The starting design is a 65-residue, three-helix minibinder set against a DUF126 domain-containing protein from Ignisphaera aggregans. Every structure and outcome here is a computed prediction, plausible but never checked by experiment.

Target sequence: MSRCFKSKGSKHPTYADHSWQGLPLSTKACRCSIMYIEHCVESDYLSLDNTIEGEAVKAVVLSFLGDVDKNTGLITSIDSGCSGCGISKKILVVERFRGSTVGTYILYSLCKKGLGPRAILSIEPDPVVVAGAALCGIPMIYELPSNFVQSINTGDKVKIEQRGKQVCIVVKKEY

Starting design: NKIEEAIKNLKKAKDELKEAVKEFRKNGDPKELKKAAKKFLKNIIEAFEEFGEDSEELQEILEAV

Modelled complex:
């Protein structure tokens, strides 16, 4: 869903979550396909050394045991919604973790090989994943609003930056 | 037996990890979280070494925990 339009003369902002078919103007309006969505959290104890930028890899449900190859960092499950995507150096975005006792070990093994994600964003915390992220020094932001996380797709460009006492997640949506 | 003892040890370490995560959410101090995470990881590695990483016994243990 998105939009952008530019037309000469008078403007009417047109938000169609989709496509040209939403608003047939008599002028040569185009759909602007770039927009940003953003969510900020209070940074009680999360302090970023630097702004983190990366491409999102999205999983609706993720189990590190069942869905991630511990030697390559590739997502291997159809149920995750991104089979064949690598998480290495990406912003891993997960709606729900399917619990796995060994998730700490798998994430730790990946990061020791230089194959871990740059950050993890999630709706629900998973203590096992939080543990792995802590051991690796990977920023993990959880308890994010479900609608915000659900709006992020694989390939979206993500920036995570400190703004004073807040850490803000900015996602560039291209339609 | 060894399987039952491994399940008990991993459950205990996982419960301690859950508490450490809960406290980290309240106070933001990663020290105890990292300590609990290291202990949990150590218990996983010890189970791998004792039972074999791909064994049916290890799978039973991990599913029970």
């Amino acid at each position: 869903m998105s939009r952008c339009f530019k037309s000469k003369g008078s403007k009417h902002p047109t938000y169609a979550d989709h496509s040209w078919q939403g608003l047939p103007l008599s002028t040569k309006a185009c759909r602007c396909s770039i927009m940003y969505i953003e969510h900020c959290v209070e940074s009680d104890y999360l302090s970023l050394d630097n702004t983190i930028e990366g491409e999102a890899v999205k999983a609706v449900v993720l189990s590190f045991l069942g869905d991630v190859d511990k030697n390559t960092g590739l997502i291997t499950s159809i149920d995750s919604g991104c089979s064949g995507c690598g998480i290495s150096k990406k912003i891993l975005v997960v709606e729900r973790f399917r619990g796995s006792t060994v998730g700490t070990y798998i994430l730790y093994s990946l990061c020791k090989k230089g194959l871990g994600p740059r950050a993890i964003l999630s709706i629900e915390p998973d203590p096992v994943v939080v543990a792995g992220a802590a051991l690796c020094g990977i920023p993990m932001i959880y308890e994010l609003p479900s609608n915000f996380v659900q709006s992020i797709n694989t390939g979206d460009k993500v920036k995570i930056e400190q703004r004073g006492k807040q850490v803000c997640i900015v996602v560039k949506k291209e339609y | 037996n060894k399987i039952e003892e491994a399940i008990k040890n991993l459950k205990k370490a996982k419960d301690e990890l859950k508490e450490a995560v809960k406290e980290f959410r309240k106070n933001g101090d990663p020290k105890e979280l990292k300590k609990a995470a290291k202990k949990f990881l150590k218990n996983i590695i010890e189970a791998f070494e004792e039972f074999g990483e791909d064994s049916e016994e290890l799978q039973e243990i991990l599913e029970a925990v």

The binder's second helix makes most of the contact, laying L33, A37, K38, F40, L41, I44, I45 and F48 across a largely hydrophobic surface formed by two target helices, one bearing T101, V102, T104, Y105 and Y108, the other P127, V128, V130, A131, A134 and L135. From the binder's first helix, L17, K18 and V21 gather around target P127, while R25 rests on target Y142 and forms a salt bridge with E143. Near the binder's C-terminus, L62 and V65 touch target T101. Each mutant is built on and compared with the template, the best design so far, and substitutions always refer to the binder.

Following F24W/L41Y, the complex is predicted to be far less stable. W24 settles against target Y142, which the phenylalanine only grazed. Y41 keeps the leucine's contacts with target Y105, Y108 and L135 and adds a hydrogen bond to K112. Elsewhere, binder L62 leaves target T101. The larger rings may crowd the interface, but the contacts do not clearly explain so large a loss.

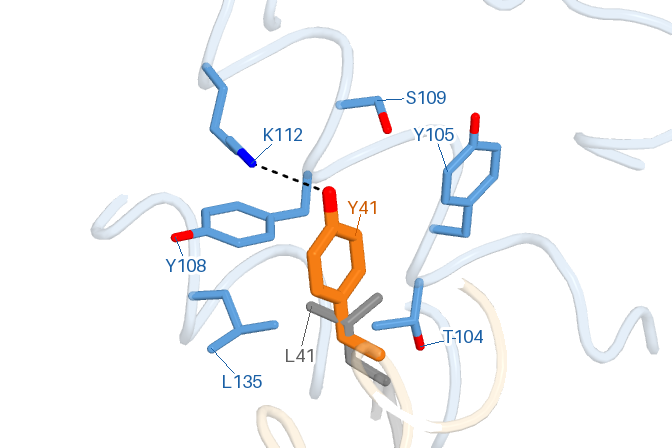
L41Y beside target Y105, Y108, K112 and L135, with the old side chain gray, the new one orange and target residues blue. Each close-up shows one of several predicted models, with close polar atoms joined by dashes; the text counts only contacts that most of the models share.

With K38F/F40T, modelled binding suffers badly. F38 lies on target L135 as the lysine did, but T40 scarcely reaches target T101 and T104 and gives up V128. Although binder L17 picks up V128, F48 loses target V102 and L62 loses T101. A small polar threonine probably cannot fill the space the ring occupied.

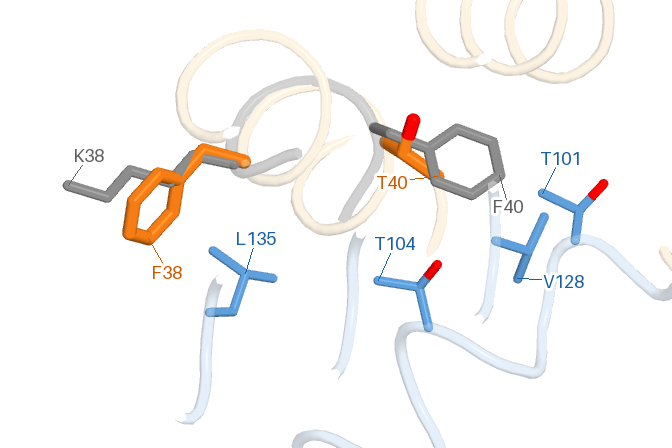
K38F and F40T with target T101, T104, V128 and L135.

The R25M/F40H variant is thought to be much less able to bind the target. M25 keeps target Y142 and gains P125 and a backbone hydrogen bond to Y45, but loses the E143 salt bridge. H40 retains target T101 and hydrogen-bonds to Y105 while abandoning T104 and V128. The binder shifts, rearranging its contacts along target V130 to L135. Again, a polar residue at 40 seems a poor stand-in for phenylalanine.

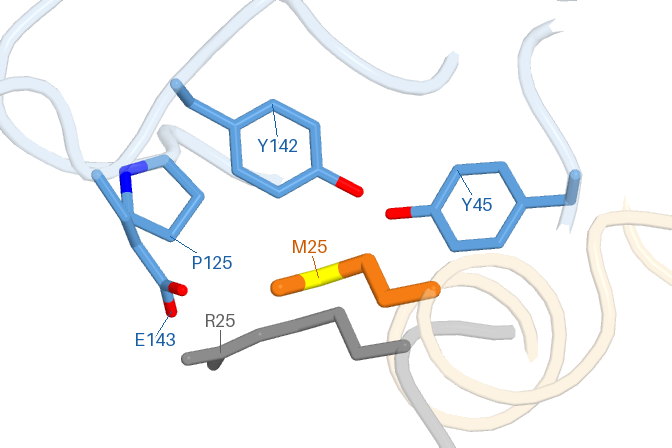
R25M with target Y45, P125, Y142 and E143.

What K34E/L41V produces in the model is far weaker binding. K34 only brushed target A134 and L135, and E34 has no lasting contact. The shorter V41 keeps target L135 and gains A131 but no longer reaches Y105 or Y108. The binder moves, and V21, R25 and L33 each lose packing. Leucine's reach across both target helices may help fix the pose.

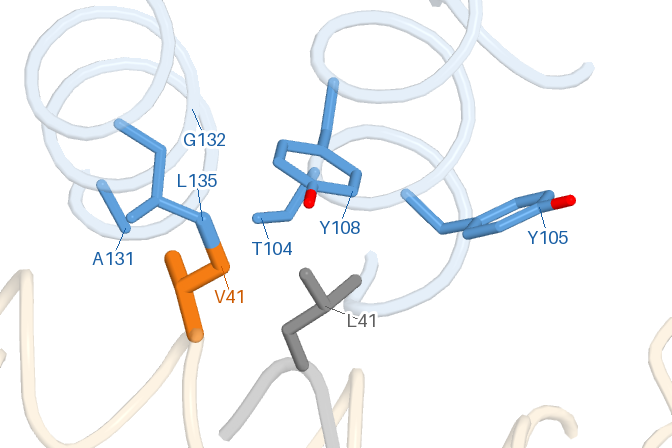
L41V with target Y105, Y108, A131 and L135.

L33W/F48M is a large predicted loss for binding. The mutant cannot be placed on the target with confidence, so its contacts are unknown. L33 had covered target V130 and A134, and F48 had covered V102 and Y105. Tryptophan may be too bulky for its site, though this pair alone cannot assign the blame.

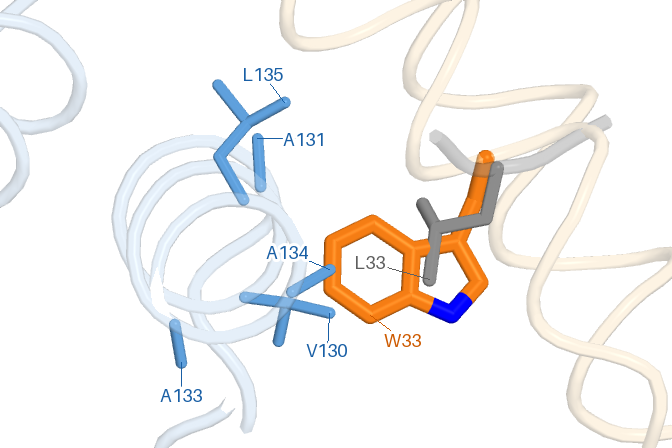
L33W, laid onto the template's pose, with target V130, A131 and A134.

For the K34M/A37T variant, computed affinity relative to the template falls. M34 packs against target A134 and L135 more fully than lysine, and T37 keeps alanine's partners, A131 and L135, but binder L33 slips off target V130. Alanine usually marks a close approach between helices, so a branched threonine may wedge them apart.

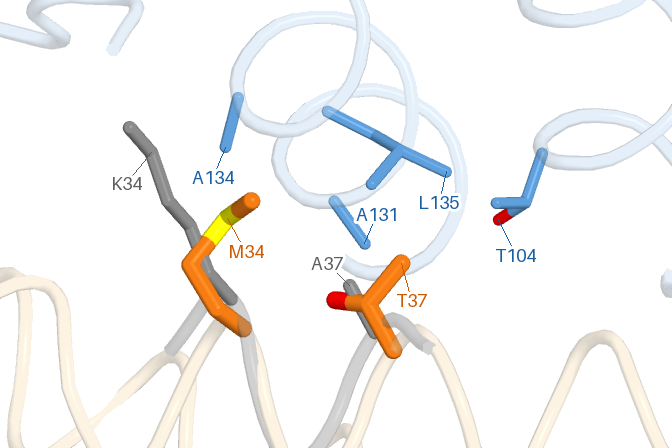
K34M and A37T with target A131, A134 and L135.

Following N27T/K38M, the modelled complex is about equally stable. T27 skims target Y45 as the asparagine did, and M38 takes over lysine's place on target L135. That contact appears to need only a nonpolar stretch of side chain, with or without a charge. The template stays.

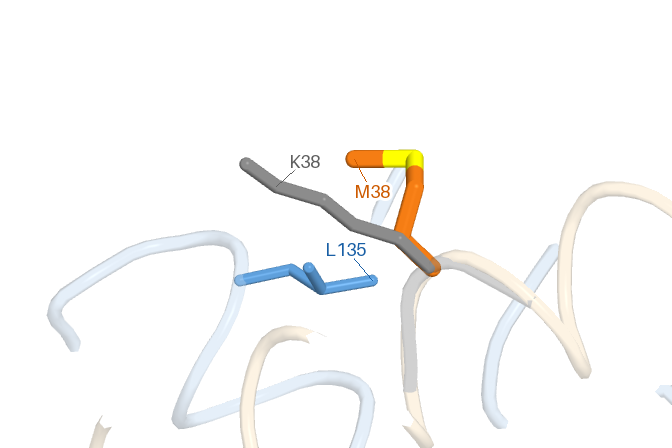
K38M with target L135.

As for R25V/E53R, predicted binding is essentially unaffected. V25 holds target Y142 without the salt bridge to E143. R53 hydrogen-bonds to target Y105, where the glutamate only grazed Y105 and K70. Either the salt bridge is worth little or the new bond offsets it, and neither substitution is kept.

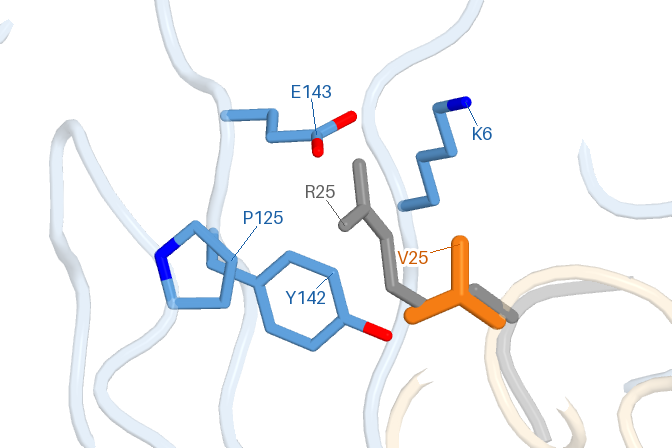
R25V with target Y142 and E143.

The K38R/L62E variant is expected to be better able to bind the target. R38 preserves the contact with target L135. L62 simply rested on target T101 and V102, whereas E62 packs against target L65, S100 and T101, hydrogen-bonds to S100 and T101, and bonds to the backbone of T101 and V102. Binder L41 also gains target T104. The first turn of a helix exposes backbone NH groups that suit a carboxylate, so E62 is the likelier source of the gain, though it is not tested alone. This mutant becomes the template.

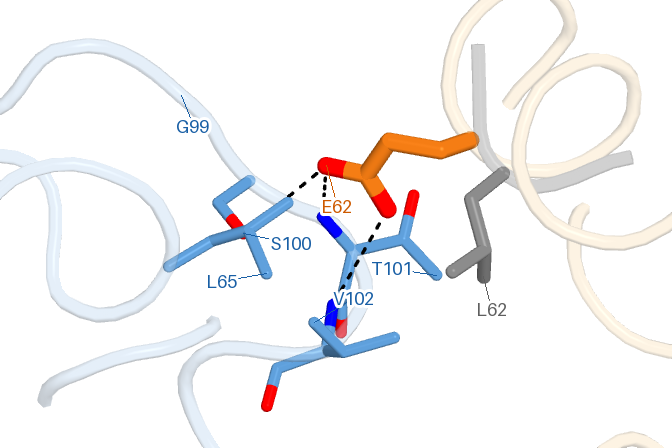
L62E with target L65, S100, T101 and V102.

What L17Y/A37S yields is much weaker computed binding, and no reliable placement on the target. L17 had sat on target P127 and A131, and A37 on A131 and L135. Both substitutions bring a hydroxyl to this nonpolar patch, and tyrosine adds bulk, so either could be responsible.

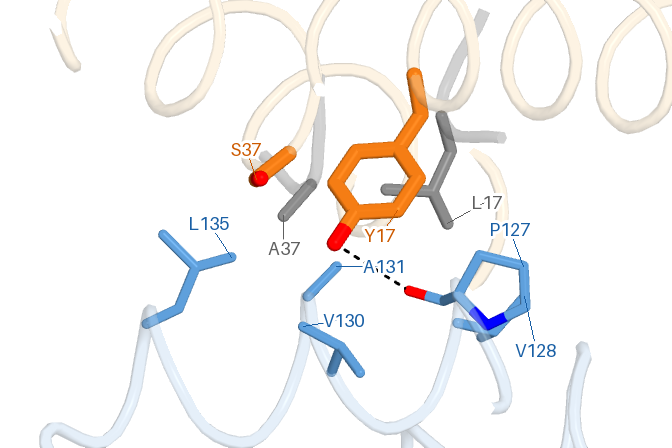
L17Y and A37S with target P127, A131 and L135.

L33I/E53D is a heavy loss for predicted binding. I33 keeps target V130 but misses A134, the shorter D53 loses glutamate's faint touch on target K70 and Y105, and binder R38 comes off target L135. Isoleucine branches nearer the backbone than leucine, which may unsettle this end of the second helix.

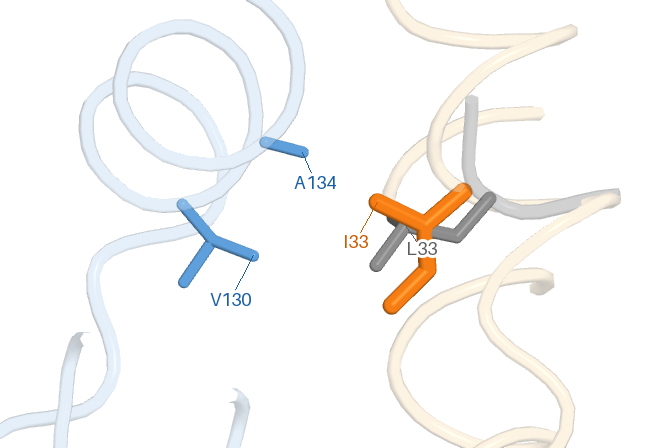
L33I with target V130 and A134.

For the L33M/E62N variant, expected affinity drops below the template's. M33 matches leucine's contacts with target V130 and A134. N62 still bonds to the backbone of target T101 and V102, but loses the glutamate's other hydrogen bonds and its packing on L65, S100 and T101. A shorter, neutral side chain probably caps the helix less well, though M33 may contribute.

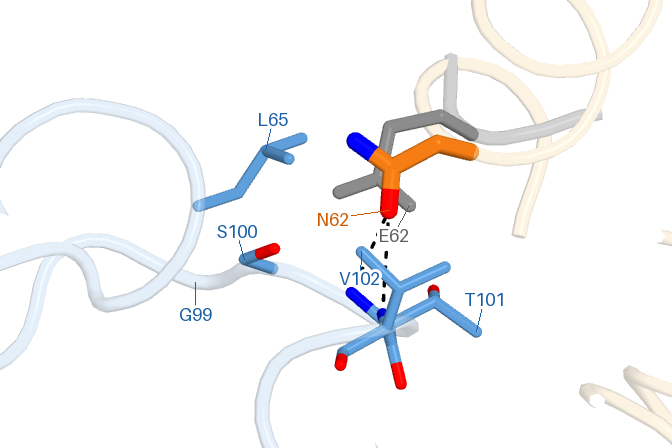
E62N with target L65, S100, T101 and V102.

Following L33Y/F48I, the predicted complex is much less stable. Y33 still covers target V130 and A134, while I48 keeps target Y105 but not V102. Binder I44 trades target V102 for T101, and V21 loses P127. Every replacement of L33 has accompanied a loss, suggesting that leucine's shape matters, though each came with another substitution.

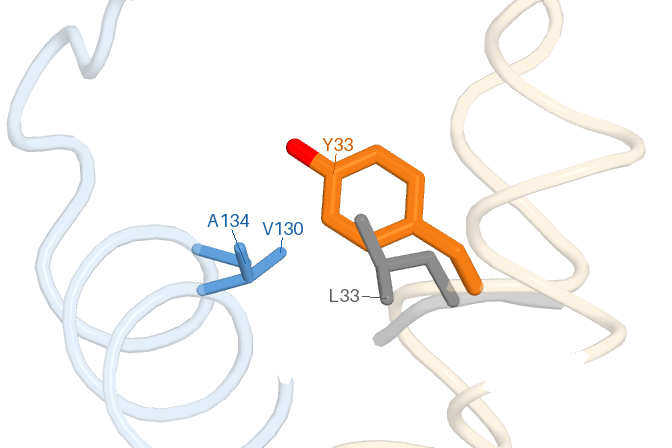
L33Y with target V130 and A134.

With V21I/F48M, modelled binding improves. I21 keeps valine's partners, target P127 and V130, and its extra carbon may fill that space more snugly. M48 holds target Y105 but releases V102, which binder E62 now packs against, while I44 gains target T101. The credit cannot be divided, but methionine's acceptability here points to tryptophan as the problem in L33W/F48M. Both substitutions enter the template.

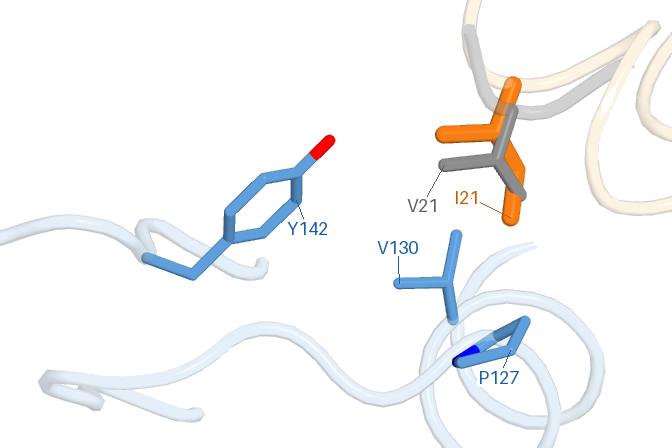
V21I with target P127 and V130.

The I3L/E63K variant is thought to bind the target about as well as the template. Neither position has a persistent target contact before or after, which probably explains why even a charge reversal makes little difference. Neither substitution is carried forward.

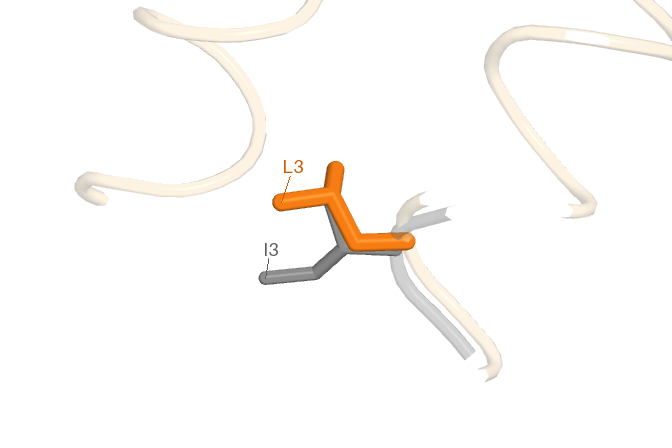
I3L, with no target residue close enough to be drawn.

What K34R/E63K gives is essentially unaltered binding in the model. R34 packs on target A134, which lysine only brushed, and K63 again stays clear of the target. The added contact seems too peripheral to matter, and the template is unchanged.

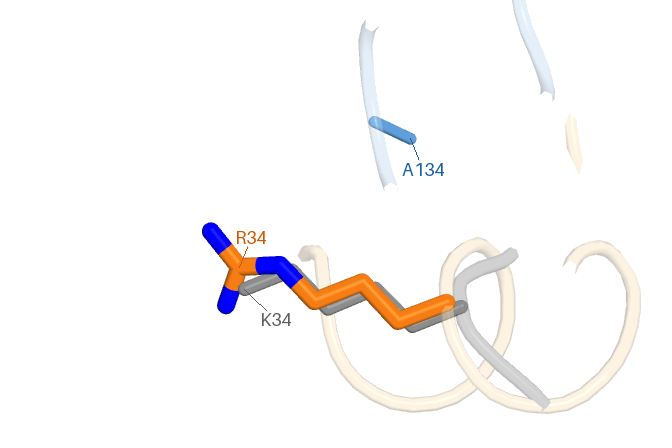
K34R with target A134.

The best design overall is V21I/K38R/F48M/L62E, predicted to bind far better than the start, with a confidently modelled interface. In it, binder L10 also reaches target T101, and E53 forms a salt bridge with target K70.

Final design: NKIEEAIKNLKKAKDELKEAIKEFRKNGDPKELKKAARKFLKNIIEAMEEFGEDSEELQEIEEAV

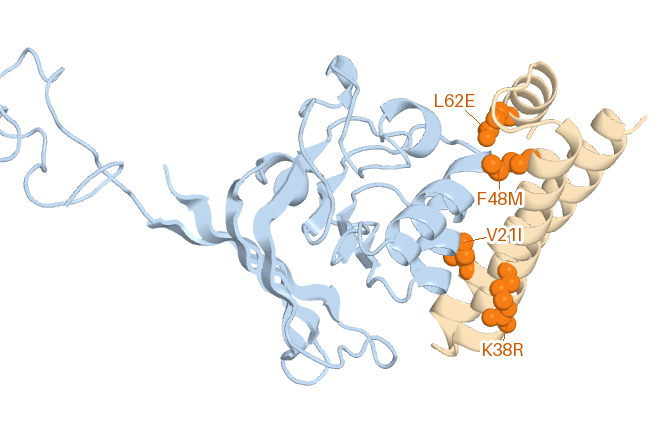
The whole final complex, with the target pale blue, the binder pale orange and side chains that differ from the start as orange spheres.

The predictions favor a closely fitted hydrophobic face with a polar anchor at its edge, although paired substitutions make each preference an inference. At the center, they favor the binder's F40 over target T101, T104 and V128, L41 spanning Y105, Y108 and L135, and a small A37 against A131 and L135. Binder L17, I21 and L33 supply medium aliphatic side chains for the target stretch from P127 to A134, while I44, I45 and M48 cover T101, V102 and Y105. The favored anchor is glutamate at binder position 62, capping the target helix at T101 and V102. Position 38 accepts lysine, methionine or arginine against target L135, and positions 3, 25, 27, 34, 53 and 63 each tolerate some change.

The predictions argue against large aromatics at binder positions 17, 33 and 41, hydroxyl-bearing residues at 37, polar residues at 40, and shorter side chains at 41 or 62. Even conservative replacements of L33 look risky, and an added hydrogen bond does not appear to repay disturbed packing in the center.